# Editing a minibinder against a Vibrio Hpt domain

The starting design is a 63-residue, three-helix minibinder resting against the helices of an Hpt domain-containing protein from Vibrio.

Target: MINVIELELYEPLLDEKVLKRLIKDTDIETVELAIDSYLKESMTRLERIHLAFGNNDIDTLELELHTLGNIALTFGNKRLARIVMDTENCLRIENNLEAQKRLRALPSVAQKSFNTLIQMRCNNFI

Starting binder: MKTEKEREEQEDKNSEVLWAVFEAHKDGDKETERKLIEDFLANSDAVLEEQKKDMEEVLKDLN

Backbone model:
């Protein structure tokens, strides 16, 4: 049987078309700075998510998951965006079991998503 | 029932290790990150194979 986490894993870690569009709309230097800012902001938000999860602070979880989903989508980290948005939806419908399952999986997905973005930046700028 | 409780406890432990890996990565502490990943891979339950694969890739990137 396929569970919901497995469906989220069908999303790509990085959609390069999103980044190509950002570069087209601005320039490479601007996108490089934006990626650095995105990575720092996202790591801070994930720390807040982890703390809120441990404290059962649902309001903070929903806010941070929502925000992280939007900025992850903006930078093409579609798998990360999908899992945090699905987690936010689970919290809103009070399906705490499915929300916790996704929160347990979140750190590995986030780390791999950020590493993929970093590697793509290095390769594309050669 | 004990099996279900034991499974949930293992998932919680795995999650805490993965969060610790992420925190070590954020702090730039590669020595701690490597050790945490190596311990995770050596002692992990096979419940989430994608997590195991992800950590193997992170470990490769540390080298």

The binder's first helix lays Leu18, Trp19 and Phe22 on a largely nonpolar patch that includes target Met43, Leu46, Pro107 and Phe114. Acidic side chains on its first and third helices pair with target Arg104 and Lys112, respectively.

The complexes here are computer models, so every binding outcome is a prediction rather than a measurement. Each step edits the baseline, the best binder so far.

## Step 1: D54L/V58F

Q: On helix 3, Asp54 forms a salt bridge with target Lys112, and Val58 touches target Gln111. What does D54L/V58F do?

A: It is predicted to weaken binding and is dropped. No reliable pose emerges; lost charge pairing or added bulk could be responsible.

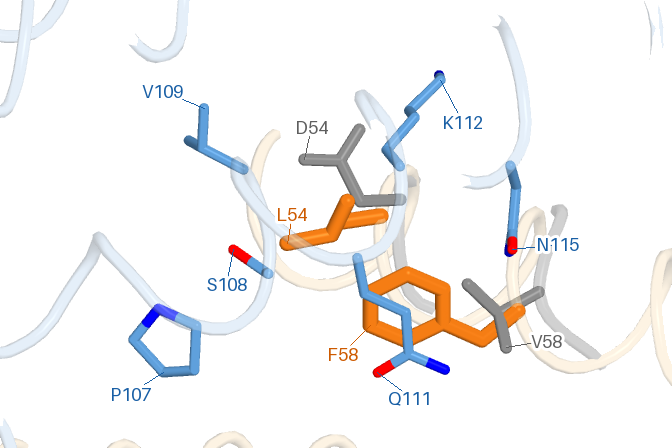
D54L/V58F overlaid on the earlier pose near target Gln111 and Lys112, with old side chains gray, new ones orange and target residues blue. The close-ups each come from a single predicted structure, whose polar contacts are dashed; some don't hold up in repeat predictions, and the text doesn't count them.

## Step 2: S15T/H25M

Q: On helix 1, Ser15 meets target Arg104 and His25 meets target Gln111. How does S15T/H25M fare?

A: This is expected to be a stronger binder and becomes the baseline. Both contacts persist, and Met25 also reaches target Met43. Extra nonpolar packing may help, though neither edit is tested alone.

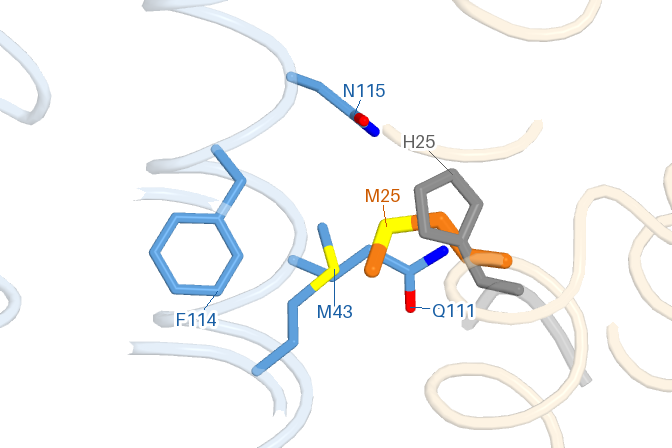
H25M beside target Met43 and Gln111.

## Step 3: D12W

Q: Asp12 on helix 1 pairs with target Arg104. What happens with D12W?

A: Predicted binding weakens sharply, so Asp12 stays. The pose is uncertain, but tryptophan's neutral ring probably cannot replace the salt bridge.

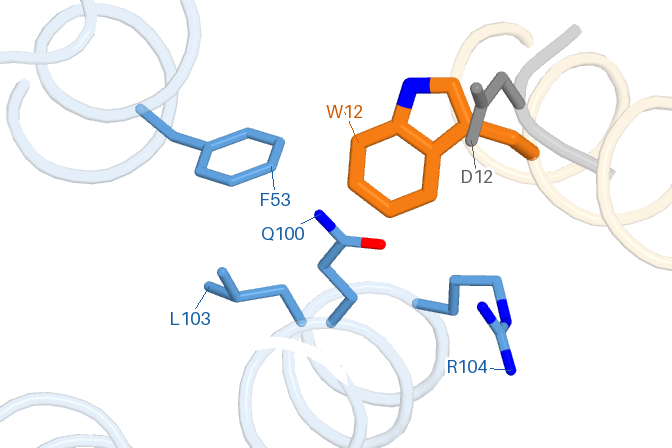
D12W near target Leu103 and Arg104.

## Step 4: W19Y/M25S

Q: Trp19 covers target Leu46, His50, Leu106 and Pro107, while Met25 touches target Met43 and Gln111. What about W19Y/M25S?

A: A much weaker binder is expected, and the baseline holds. Modelling gives no dependable placement; both replacements are smaller and may leave gaps.

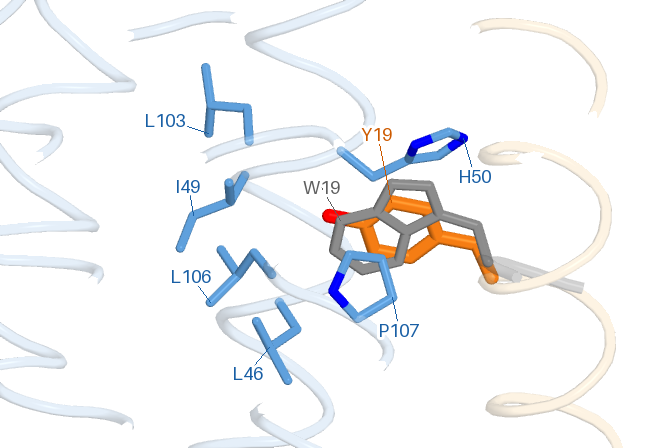
W19Y among target Leu46, His50 and Pro107.

## Step 5: V58I

Q: Val58 rests against target Gln111. Does the extra carbon of V58I matter?

A: The edit is predicted to strengthen binding and is kept. Ile58 retains that contact, perhaps filling the space better while preserving valine's branching near the backbone.

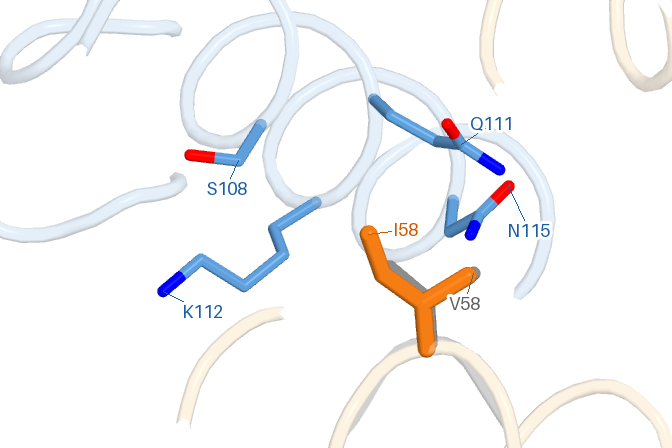
V58I beside target Gln111 and Lys112.

## Step 6: F22L/K26L

Q: On helix 1, Phe22 contacts target Met43, Leu46, Gln111 and Phe114, and Lys26 also touches Met43. What follows from F22L/K26L?

A: The variant is expected to be a weaker binder and is set aside. Both leucines touch target Phe114, but Leu22 trades target Met43 and Leu46 for Pro107 and Ala110, and binder Glu57 loses its salt bridge to target Lys112. Leucine may lack the ring's reach, though K26L could contribute.

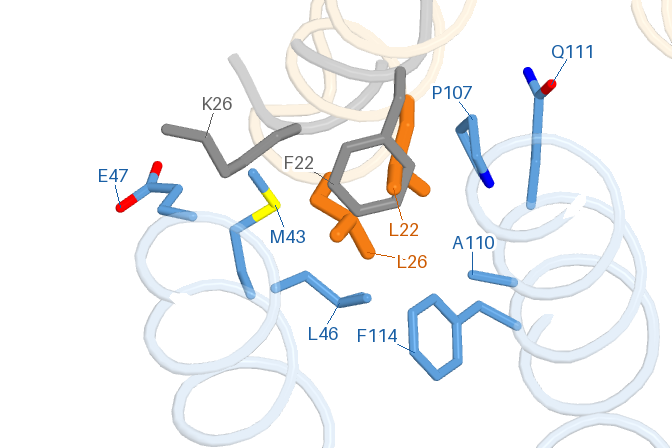
F22L/K26L near target Met43, Leu46 and Phe114.

## Step 7: D54N/E57K

Q: Asp54 and Glu57 both pair with target Lys112, and Asp54 hydrogen-bonds to target Ser108. How does D54N/E57K compare?

A: It is predicted to weaken binding greatly, so both acids remain. No clear pose results. Neutralizing one charge and reversing the other plausibly turns attraction to that lysine into repulsion.

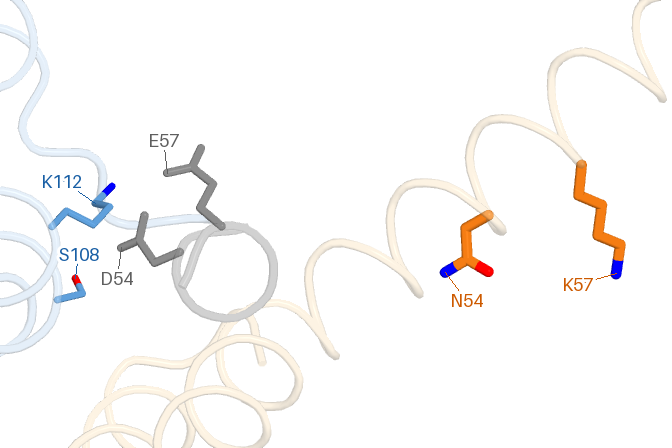
D54N/E57K overlaid on the earlier pose beside target Ser108 and Lys112.

## Step 8: E33Q/A46S

Q: Glu33 on helix 2 hydrogen-bonds to target Gln111, while loop residue Ala46 has no lasting target contact. What does E33Q/A46S bring?

A: A stronger binder is expected, and both edits join the baseline. Gln33 keeps the hydrogen bond without a charge, Ser46 stays off the target, and binder Met25 leaves target Met43. These contacts do not explain the gain.

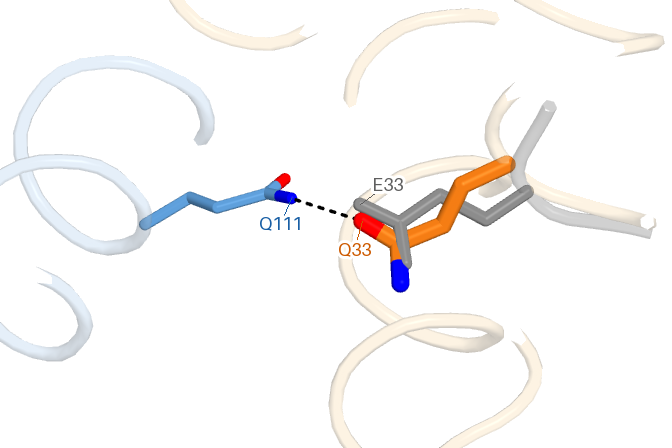
E33Q beside target Gln111.

## Step 9: M25Q/I58T

Q: Met25 touches target Gln111, and Ile58 lies against target Ser108, Gln111 and Lys112. What is the effect of M25Q/I58T?

A: Predicted binding is far weaker, and neither edit survives. There is no trustworthy pose to inspect, but these positions may need nonpolar packing despite their polar neighbors.

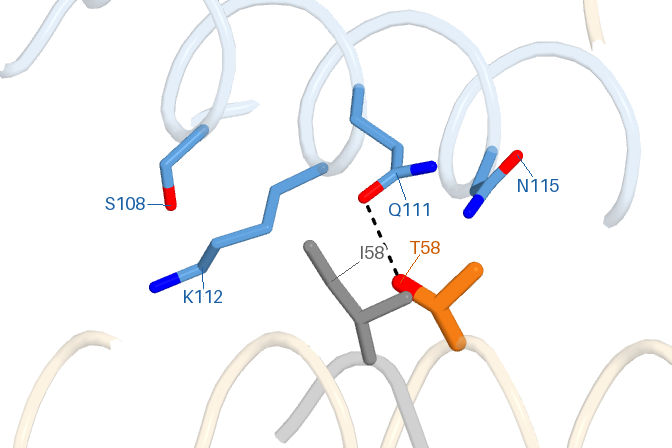
I58T near target Ser108, Gln111 and Lys112.

## Step 10: E4K/N14D

Q: Neither Glu4 nor Asn14 on helix 1 consistently touches the target. What does E4K/N14D do?

A: The pair is predicted to strengthen binding and is carried forward. Both positions remain outside the interface, while packing shifts elsewhere: binder Phe22 exchanges target Met43 for Ala110, and binder Gln51 meets target Ala105. The effect may be indirect, and its cause is unclear.

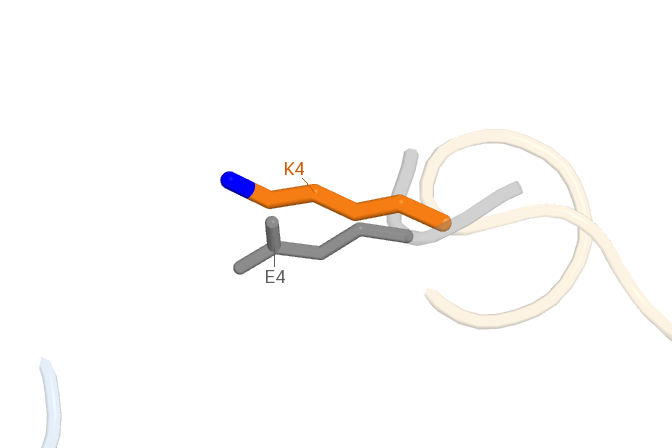
E4K, with no target residue near enough to draw.

## Step 11: M25L

Q: Met25 leans on target Gln111. How does M25L fare?

A: This is expected to be a much weaker binder, so methionine stays. Leu25 touches target Gln111 and Met43, while binder Phe22 loses target Ala110 and binder Leu48 loses target Arg104. Branching may fit poorly here, though the contacts hardly explain so large a drop.

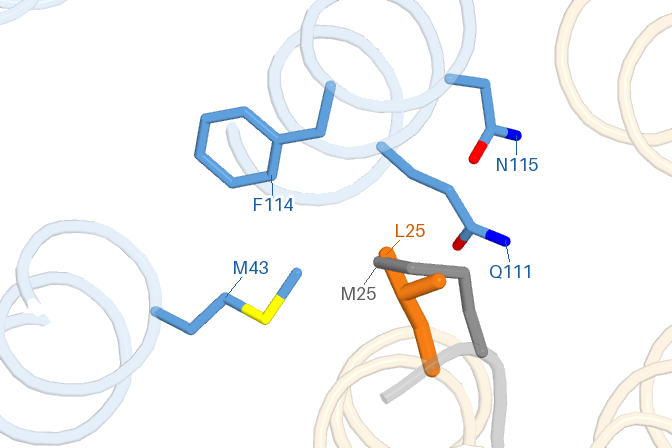
M25L beside target Met43 and Gln111.

## Step 12: F22Y/D54G

Q: Phe22 sits among target Leu46, Ala110, Gln111 and Phe114; Asp54 engages target Ser108 and Lys112. What comes of F22Y/D54G?

A: Binding is predicted to weaken substantially, and the pair is discarded. The pose is unresolved. Tyrosine may bury a hydroxyl unfavorably, while glycine removes the acid and may loosen helix 3.

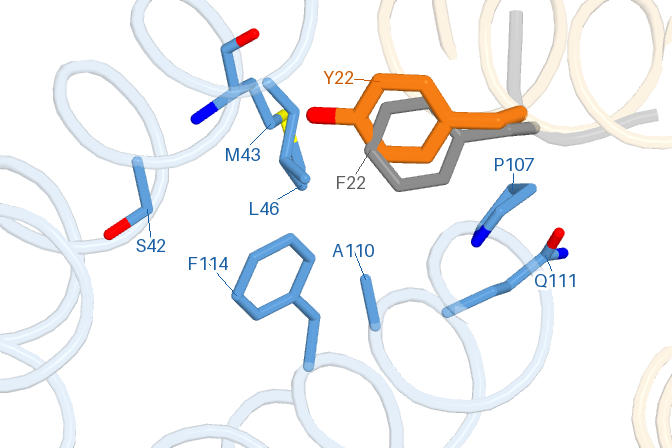
F22Y among target Leu46, Ala110 and Phe114.

## Step 13: W19M/V21T

Q: Trp19 contacts target Leu46, His50 and Pro107, and nearby Val21 grazes target Gln111. What about W19M/V21T?

A: A far weaker binder is expected, leaving the baseline unchanged. Met19 keeps those partners and Thr21 hydrogen-bonds to target Gln111, but binder Glu11, Thr15 and Leu48 stop packing against target Arg104. A flexible chain may seat the helix less well than tryptophan's broad ring, although either edit could be responsible.

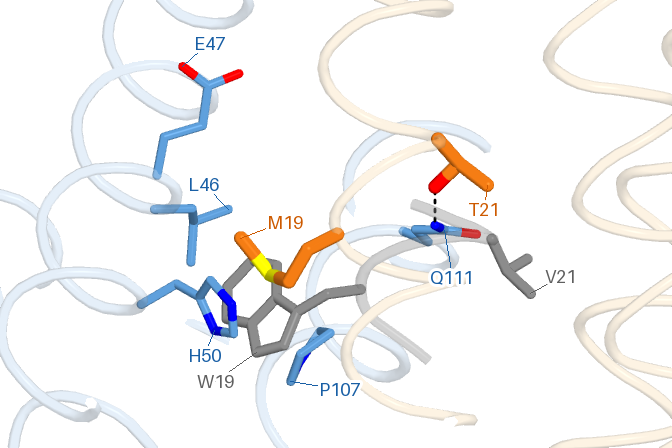
W19M/V21T near target Leu46, His50 and Gln111.

## Step 14: E23D

Q: Glu23 on helix 1 has no persistent target partner. Does E23D matter?

A: Predicted binding is essentially unchanged, and the baseline keeps Glu23. Asp23 also finds no partner, which probably explains why shortening is tolerated.

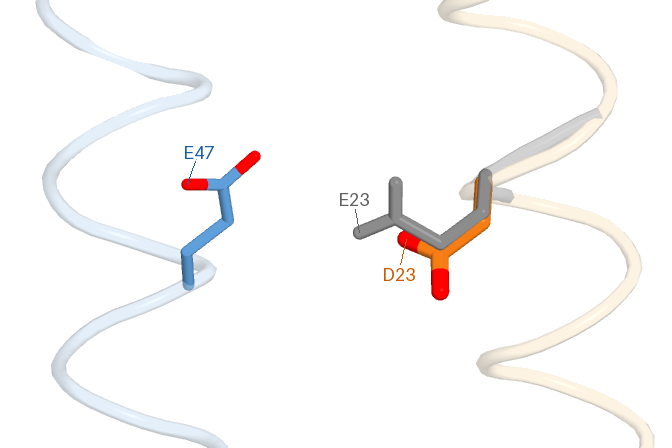
E23D near target Glu47.

## Step 15: I58L

Q: Ile58 nestles against target Gln111 and Lys112. What happens when I58L moves its branch?

A: The edit is predicted to weaken binding markedly and is dropped. Leu58 keeps both partners, but binder Phe22 and Leu48 lose the same contacts as in step 11. Since the two side chains are isomers, shape seems to matter.

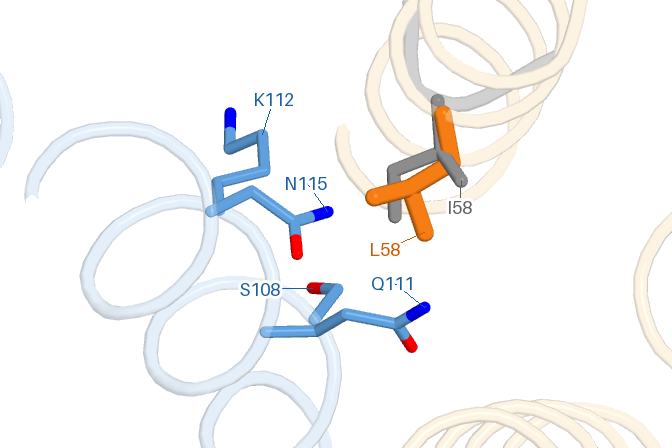
I58L beside target Gln111 and Lys112.

## Step 16: V21Y/E50Q

Q: Val21 brushes target Gln111, and Glu50 on helix 3 just reaches target Ile5. How does V21Y/E50Q compare?

A: It is expected to be a much weaker binder and is not kept. The pose shifts: Tyr21 settles against target Gln111, binder Met25 and Gln33 lose that residue, and Gln50 has no stable partner. The bulky ring may crowd out its neighbors.

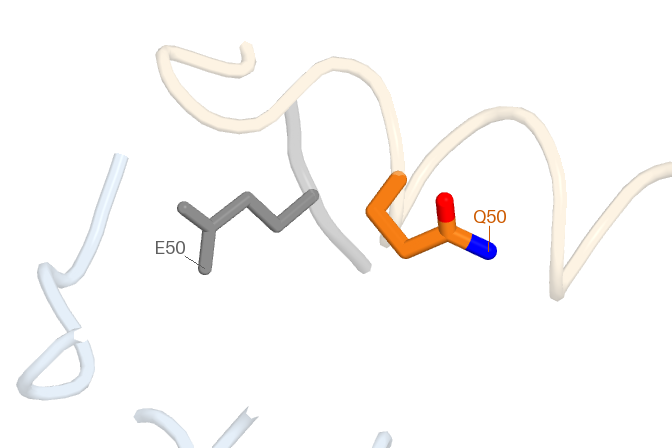
E50Q, with the old binder overlaid on the new pose and no target residue near enough to draw.

## Step 17: E11D/E16N

Q: On helix 1, Glu11 forms a salt bridge with target Arg104, and Glu16 hydrogen-bonds to target His50. What does E11D/E16N do?

A: Much weaker binding is predicted, so both glutamates stay. Asp11 still touches the arginine but loses the salt bridge, and Asn16 only skims the histidine. Both replacements are probably too short.

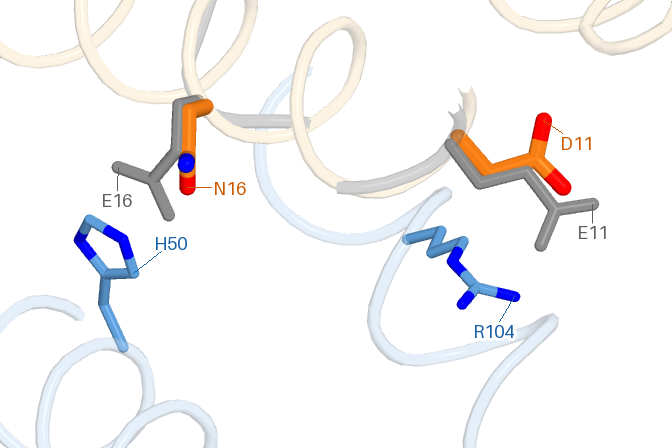
E11D/E16N beside target Arg104 and His50.

## Step 18: D54H

Q: Asp54 hydrogen-bonds to target Ser108 and pairs with target Lys112. What follows from D54H?

A: The variant is expected to be a far weaker binder, and the baseline stands. It docks differently, with His54 against target Met43, Thr44 and Glu47. This single edit suggests that the small acid helps fix the binder's orientation.

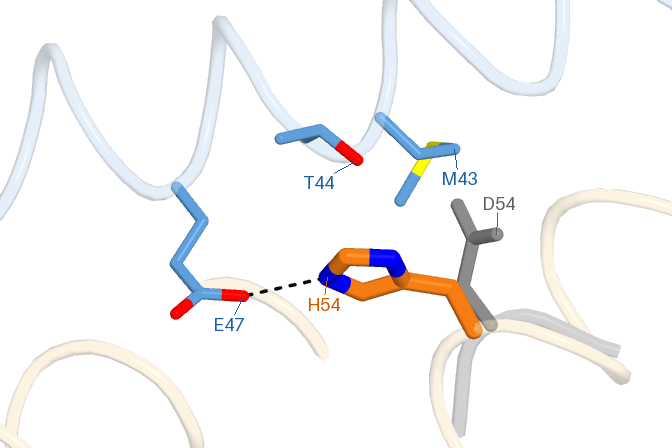
D54H near target Met43, Thr44 and Glu47, with the old binder overlaid on the new pose.

## Step 19: W19K/I58M

Q: Trp19 covers target Leu46, His50 and Pro107, while Ile58 meets target Gln111 and Lys112. How does W19K/I58M fare?

A: It is predicted to weaken binding severely and is set aside. No convincing pose appears. Lysine would bring charge to a largely nonpolar patch, and methionine may lack isoleucine's compact fit.

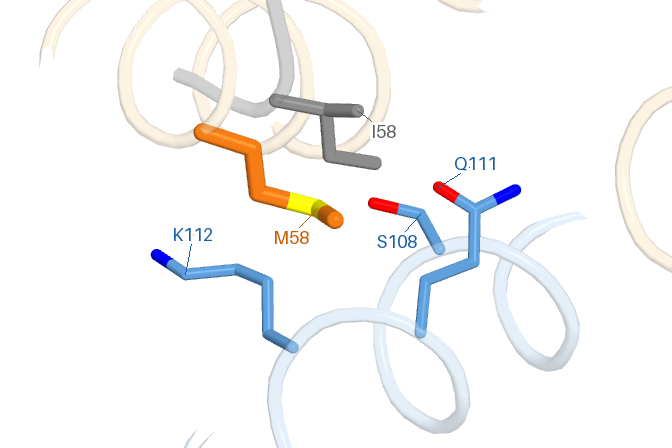
I58M near target Ser108, Gln111 and Lys112.

## What this target wants

The best design comes from step 10 and carries E4K/N14D/S15T/H25M/E33Q/A46S/V58I. It is expected to be a much stronger binder than the start.

Final binder: MKTKKEREEQEDKDTEVLWAVFEAMKDGDKETQRKLIEDFLANSDSVLEEQKKDMEEILKDLN

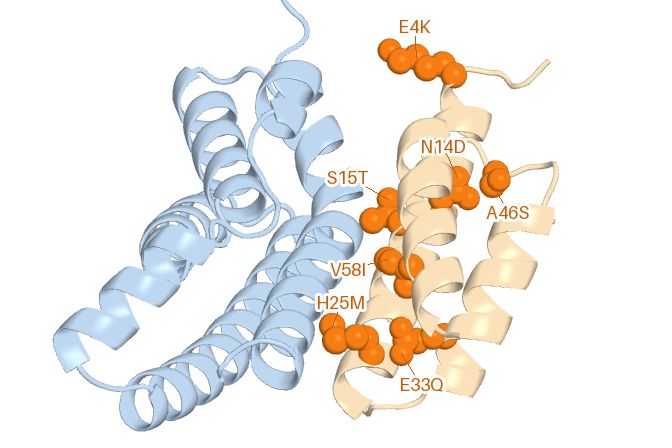
The final complex, with the target pale blue, the binder pale orange and side chains changed from the start as orange spheres.

The predictions favor an aromatic center, with binder Trp19 and Phe22 covering target Leu46, Pro107 and Phe114. Around target Gln111, they favor flexible Met25, branched Ile58 and a hydrogen bond from Gln33.

Acids flank this center in the favored models: binder Glu11 and Asp12 for target Arg104, Glu16 for target His50, and Asp54 and Glu57 for target Lys112.

Predicted binding suffers in variants that remove or shorten these acids, replace the central rings or enlarge binder position 21, though much of that evidence comes from paired edits. Single edits argue against leucine at binder positions 25 and 58, where being nonpolar appears insufficient without a matching shape.